Q: What are we starting from, and how does the binder sit?

Target, a YdhG-like domain-containing protein from Caulobacteraceae: MAAEPKTRPTDASVDDFLDASPPARQADARAVRDLLSEIAGAPAVMWGPSIVGFGSYSTGGAKPMDWPLLGFSPRKTELVLYFASDFPEREALLERLGKHRSAVSCVYIKRLADIDLAVLRRLAEGSAAWTRAGHTTC

Starting design, a 68-residue minibinder: SKLYEEALNEVLKQFPEKEAKLLRKYILKSPLYKKLIKSDEIKYEDDAIFFFMMMAFRYTPKIRKQLQ

Modelled complex:
């Protein structure tokens, strides 16, 4: 009945993945990798073919699954970062972030030069803390 | 959209059939899903999968109580 999840930790090289990503995003992607690794206190791991994840938590239930505490992906024309949709201060921080668009848990930025990196750090910290406190988030 | 439908279906495959049916019901009626379809800003299936998995986690405790 249940299929194996595609978004799961793998042994694939994060460095190889980033080296294969669009050249315009590679430097920014490496900066995001280092930032999220520091906040999560965990190394970068590939979760499936395209998501770089940091840390993990378990969802429980009949078939418990691991899910990354923080994550991002360098897409063709932008970076996406995943943050809990309902942690305190999220919306206030997004208003201060700089040029971005958001769609529920997904925050898209084209270049780190367009945003305030200290605000991005606070977004990631808030999301990680919310999830570590055991809140089921989206 | 086809992208969101495919992503939701991929997520629901991870759950037993009875749970998946209720999860679909709660997710499709949720304010966050309605916000997503109005904005239509997710362009990548893996990003939609990420969102829908987190939504599934949000409703799992409630639906399991209902199924007991």

A: Every structure and binding outcome here comes from a model, not a measurement. The binder leads with its fourth helix. There, D47 forms a salt bridge with target R75, hydrogen-bonds to target Y82 and Y108, and touches target V80 and C106. Binder F50 nestles against target I51, W67, P68 and Y82, while binder M53 and F57 also meet target W67. Binder L36 and F51 cover target V104, and binder R58 pairs with target D86. The first helix reaches the target's N-terminus.

Q: Is binding predicted to be tighter or looser after E17->F + D46->R + D47->M?

A: Looser. The binder adopts a different pose: M47 lies against target T59 and W67, away from the aspartate's polar partners, and R46 gives up a hydrogen bond to target S50 for bonds to target T131 and C138. Binder position 17 makes no lasting contact either way. The starting design remains the template, the best so far on which each mutant is built.

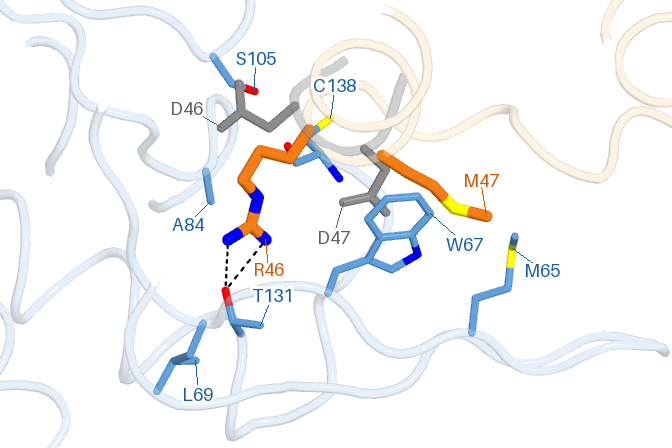
D46->R and D47->M near target W67, T131 and C138, with the old binder laid onto the new pose; old side chains are gray, new ones orange and target residues blue. The close-ups each come from a single predicted structure, whose polar contacts are dashed; the text goes by what most predictions agree on, which may be fewer bonds.

Q: What is the expected affinity change for E41->H + D47->E + F51->L?

A: A large decrease, with no reliable placement of the binder. Glutamate keeps D47's charge but may be too long for its site by target R75 and Y82. The edits at binder 41 and 51 could contribute too.

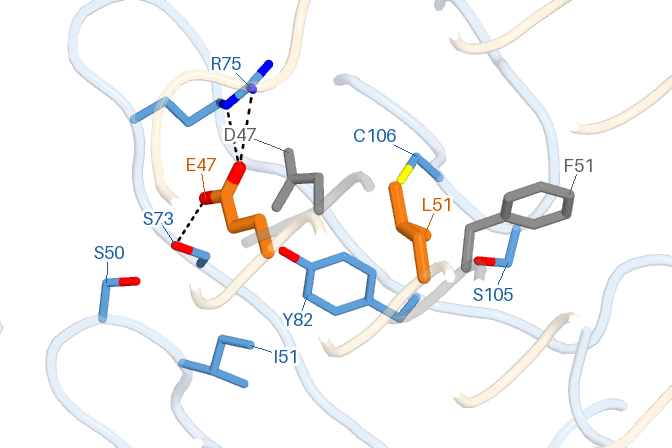
D47->E and F51->L near target R75, Y82 and C106.

Q: Is L36->R + D47->T + F50->Y a predicted gain, loss or neutral?

A: A large loss, and the model cannot settle on a pose. Threonine has no charge to offer target R75, while arginine and tyrosine bring polar groups to largely nonpolar contacts at target V104 and W67. Their effects cannot be separated.

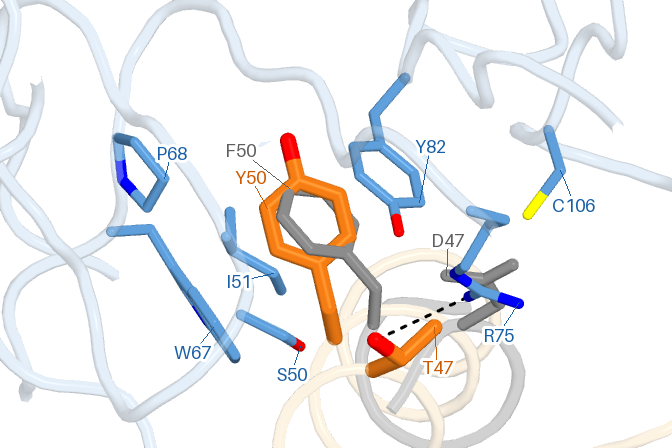
F50->Y and D47->T near target W67, R75 and Y82.

Q: Is Q14->L + L36->Y + M53->Y predicted to compromise binding relative to the template?

A: Yes, severely. Binder L14 slips from target M65 toward A3 and E4, and the tyrosines add target A103 and M65 to their old contacts. Meanwhile, binder F50 loses target I51 and P68, suggesting that the bulkier rings may unseat the helix.

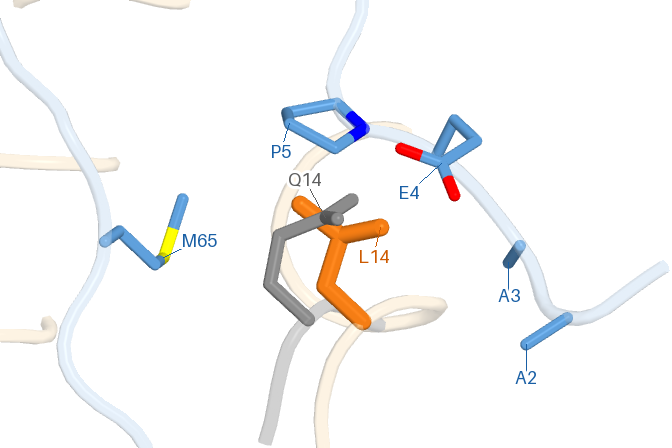
Q14->L near target A3, E4, P5 and M65.

Q: Tighter or looser in the model after E10->D + K43->A + D47->S?

A: Looser. Binder S47 still hydrogen-bonds to target Y82, but the links to target R75 and Y108 vanish, a likely cause. Binder D46 also loses target S50. Binder D10 stays against target K6, and A43 only grazes target Y108.

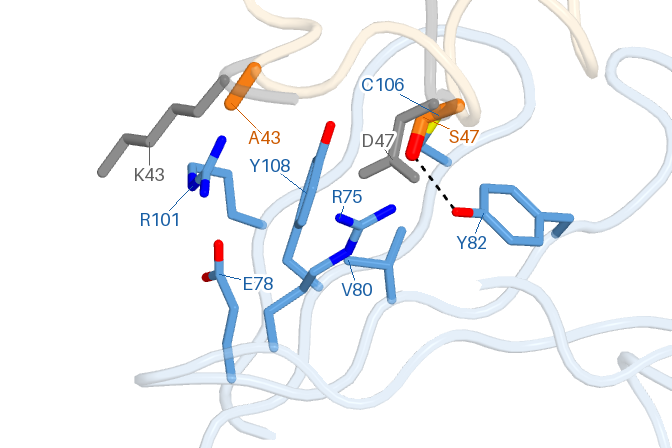
D47->S and K43->A near target R75, Y82 and Y108.

Q: How is affinity expected to change with F15->Q + K43->W + M55->P?

A: It falls sharply. Binder Q15 and W43 find new partners in target K63 and R101, but the pose shifts and binder F57 leaves target T59 and W67. P55 loses methionine's contact with target C138 and, lacking a backbone NH, plausibly distorts the fourth helix.

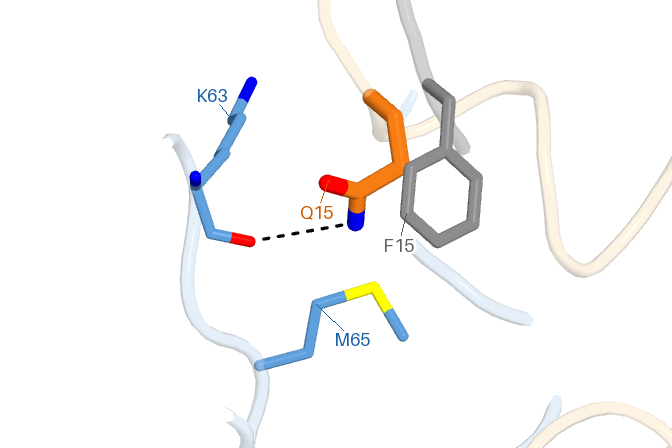
F15->Q near target K63 and M65.

Q: How would you label Q14->L + K43->W + D47->M: gain, loss or neutral?

A: A large predicted loss, with no trustworthy pose to inspect. Methionine cannot replace D47's salt bridge to target R75, though the other edits have also appeared in mutants that fared badly with D47 intact.

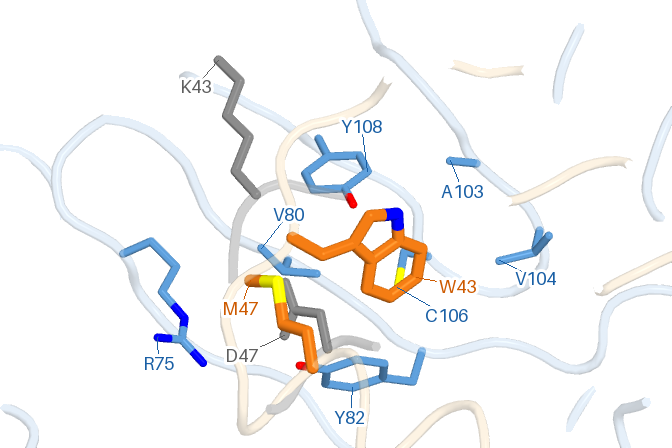
D47->M and K43->W near target R75, Y82 and Y108.

Q: Does L36->F + K43->R compromise predicted binding?

A: Yes. Binder F36 touches target V104 as leucine does, but R43, unlike the lysine, comes close to target R101. Repulsion between these positive charges may contribute. Binder Q14 also loses target M65.

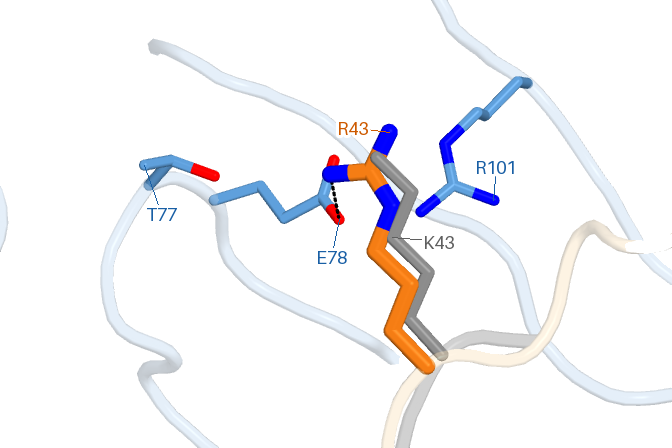
K43->R near target T77, E78 and R101.

Q: Should we expect tighter or looser binding from P16->E + D47->Y + R58->K?

A: Much looser, and the binder's position becomes uncertain. Tyrosine puts a large neutral ring where aspartate pairs with target R75, and lysine may not reproduce R58's pairing with target D86. Binder P16 has no regular contact to lose.

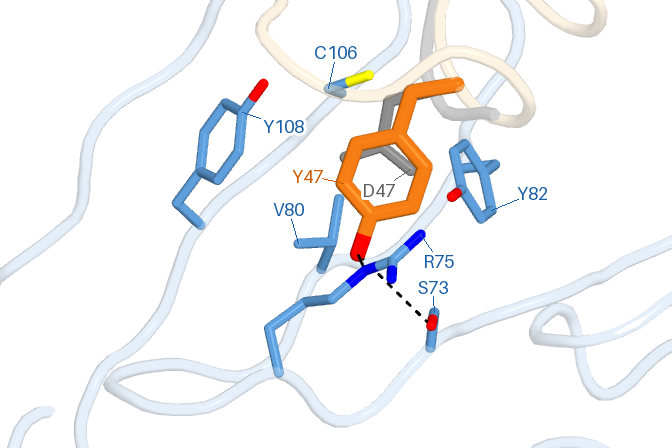
D47->Y near target R75, Y82 and Y108.

Q: What affinity change is predicted for Q14->N + D47->A?

A: A large decrease. Binder A47 still touches target Y82, but its methyl group can form neither a salt bridge nor hydrogen bonds. Binder N14 keeps target M65 and loses P5. New contacts from binder loop residues 41, 42 and 44 apparently cannot compensate.

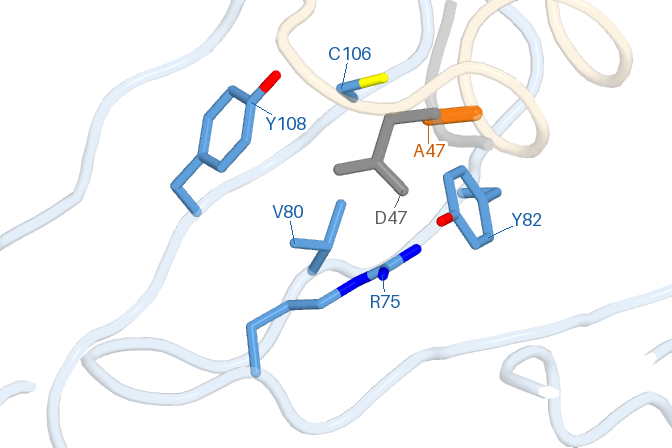
D47->A near target R75, Y82 and Y108.

Q: Gain, loss or neutral for P16->A + E41->D + I42->E?

A: A large computed loss, although binder D41 gains a salt bridge with target R101. Binder I42 brushes the mostly nonpolar target patch of A103, V104, C106 and Y108, which glutamate abandons, and binder D47 loses target V80. Charge may suit position 42 poorly. Binder A16 merely skims target A62 and K63.

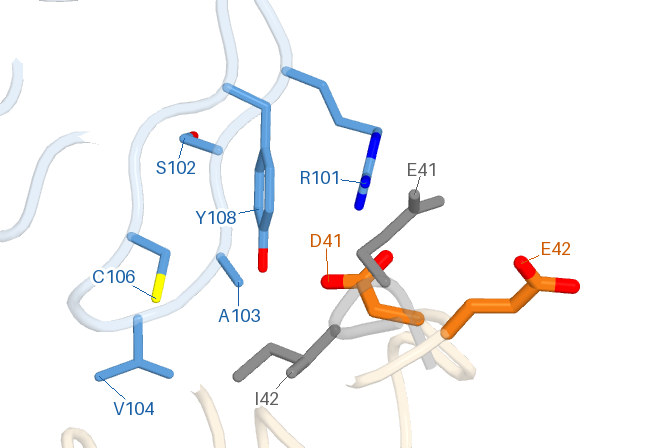
I42->E and E41->D near target R101, A103 and V104.

Q: Does the model have L36->F + I42->Q + D47->L compromising binding?

A: Yes, badly, and it finds no convincing pose. Leucine is roughly aspartate's shape without the charge or oxygens, so it would leave target R75, Y82 and Y108 without their polar partner. The accompanying edits may add to the cost.

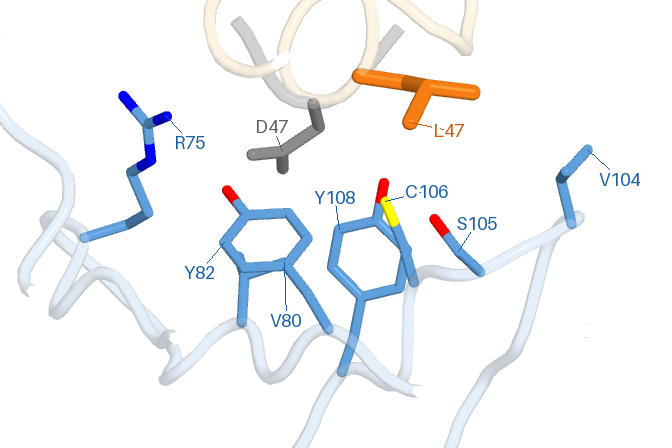
D47->L near target R75, Y82 and Y108.

Q: Tighter or looser after E10->V + F50->T?

A: Neither, really, in the prediction, so the template stays. Binder V10 lets go of target K6, and T50 keeps target W67 and Y82 but loses I51 and P68. New contacts, including binder L32 with target S85 and binder M54 with target S105, may offset this. A ring at 50 seems dispensable here.

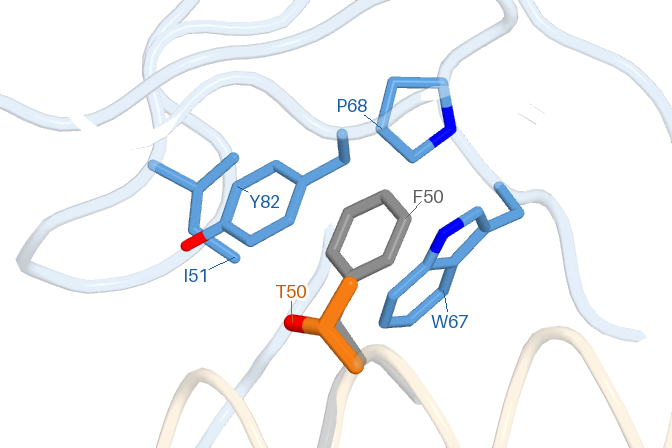
F50->T near target I51, W67, P68 and Y82.

Q: What is the expected affinity change for Y44->L + D47->E?

A: A large decrease, without a dependable pose. Both original side chains meet target R75. This second mutant with glutamate at 47 hints that reach matters as well as charge, though again the edit is not alone.

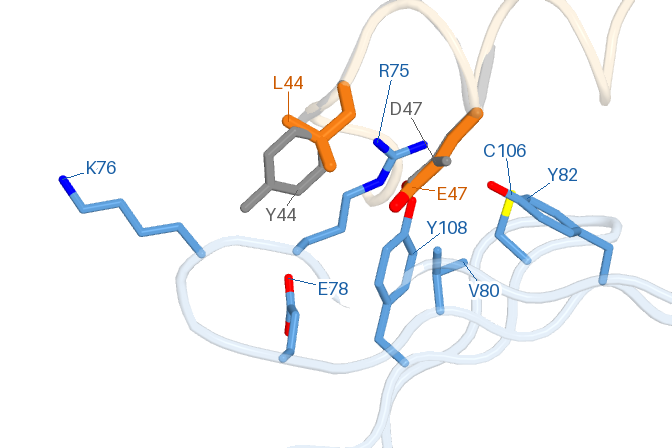
D47->E and Y44->L near target R75, Y82 and Y108, with the mutant laid onto the template's pose.

Q: Is E41->S + F50->W a predicted gain, loss or neutral?

A: A gain, and this becomes the template. Binder W50 keeps phenylalanine's partners and also reaches target G71. Binder S41 retains the hydrogen bond to target R101, which uses the backbone and so needs no glutamate. Binder E10 and E45 form new polar links to target K6. Either edit could be responsible.

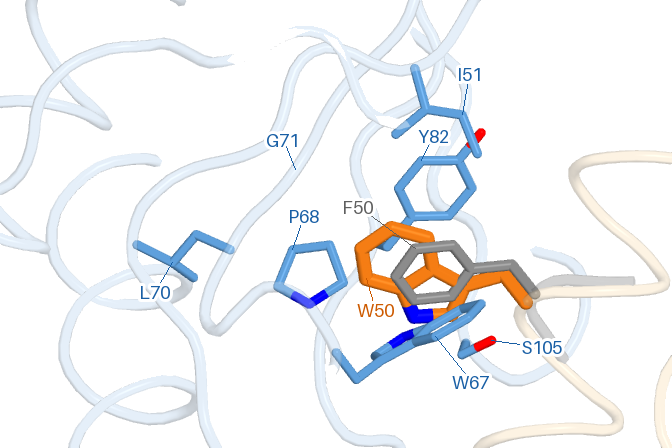
F50->W near target W67, P68, G71 and Y82.

Q: Is D47->R + R58->T expected to compromise binding relative to that template?

A: Yes, severely, and no credible pose emerges. Arginine at binder 47 would face the like-charged target R75, while threonine at 58 cannot form a salt bridge with target D86.

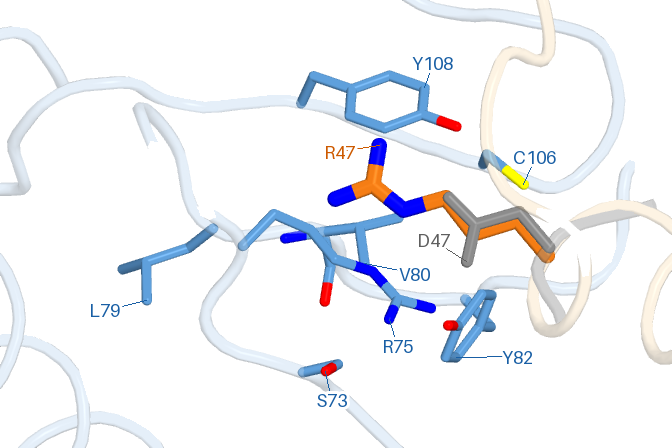
D47->R near target R75, Y82 and Y108, with the mutant laid onto the template's pose.

Q: Is predicted binding tighter or looser after Y44->N + W50->F + F57->I?

A: Tighter, making this the template, with S41 carried along. Binder I57 keeps the ring's contacts with target Y57, T59 and W67, N44 hardly reaches target R75, and the restored F50 gives up target G71. Binder D47 now also nestles against target Y108, and binder Y59 meets target C138, while the recent links to target K6 disappear. The contacts do not clearly explain the gain, but it needs no tryptophan.

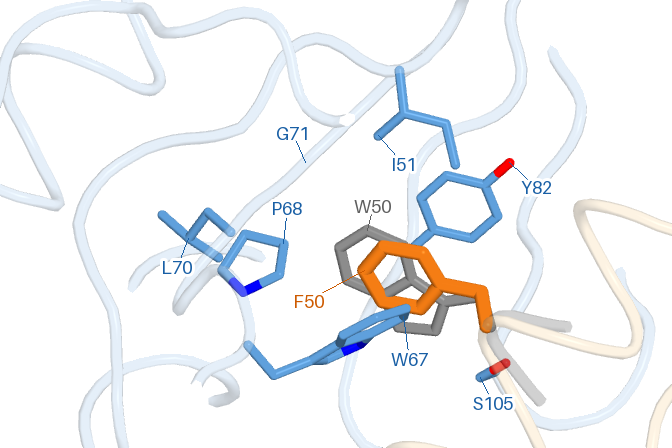
W50->F near target W67, P68, G71 and Y82.

Q: What affinity change is expected from L32->D + I42->M?

A: A decrease. Binder D32 swaps a packing contact with target S85 for a hydrogen bond, which may not repay the cost of shedding water from a charge. Binder M42 settles against target A103, while binder S41 loses that contact.

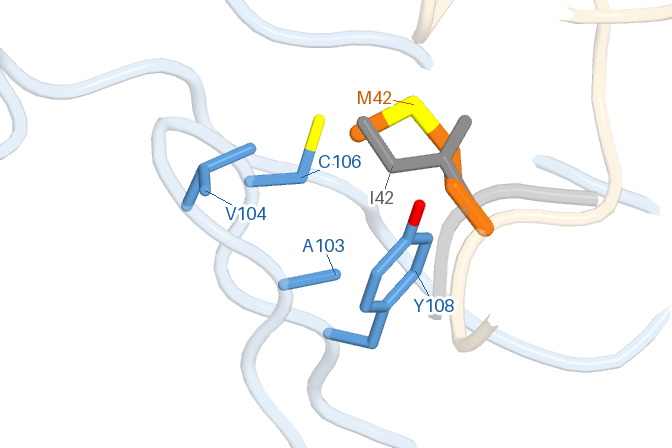
I42->M near target A103, V104, C106 and Y108.

Q: Gain, loss or neutral for L36->A + I49->T?

A: A predicted loss. Binder A36 still touches target V104 but presumably covers less of it, and T49 loses isoleucine's faint contact with target W67. Binder S41 again leaves target A103.

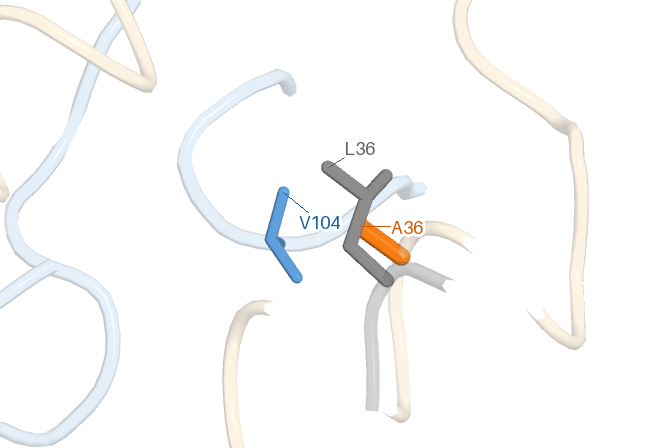
L36->A beside target V104.

Q: Which design comes out best overall?

A: The one carrying E41->S + Y44->N + F57->I, with position 50 back at phenylalanine. It is predicted to bind far better than the start, and its interface is modelled with confidence.

Final design: SKLYEEALNEVLKQFPEKEAKLLRKYILKSPLYKKLIKSDSIKNEDDAIFFFMMMAIRYTPKIRKQLQ

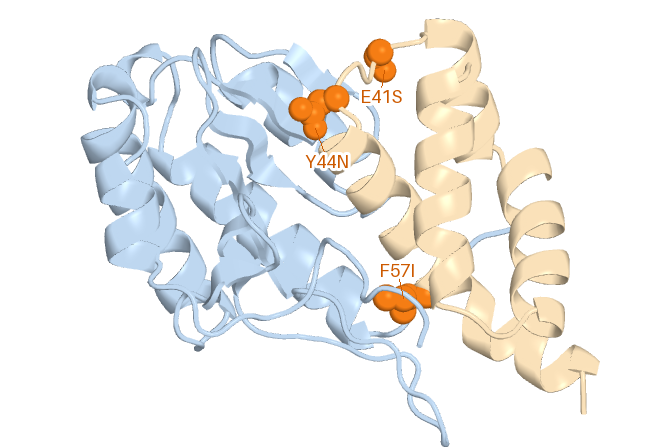
The whole final complex, with the target pale blue, the binder pale orange and side chains that differ from the start as orange spheres.

Q: What does this target want from a binder?

A: The predictions favor a fourth helix anchored by aspartate at binder 47, whose short, charged side chain meets target R75, Y82 and Y108. Every mutant replacing it fares worse, even with glutamate, although all carry other edits too.

Around that anchor, they favor nonpolar cover: binder F50, M53 and I57 around target W67, and binder L36 and F51 over target V104. Position 50 has some latitude, since tryptophan and threonine each appear in a mutant that holds its ground or improves. Mutants with larger or smaller residues at 36 all fare worse. Binder R58 supplies a salt bridge to target D86, and the best design has small polar residues, S41 and N44, in the loop before the helix.

The predictions caution against proline within that helix, added positive charge near target R75 or R101, and acidic replacements for binder L32 or I42. New contacts alone are a poor guide, as they often appear in mutants predicted to bind more weakly.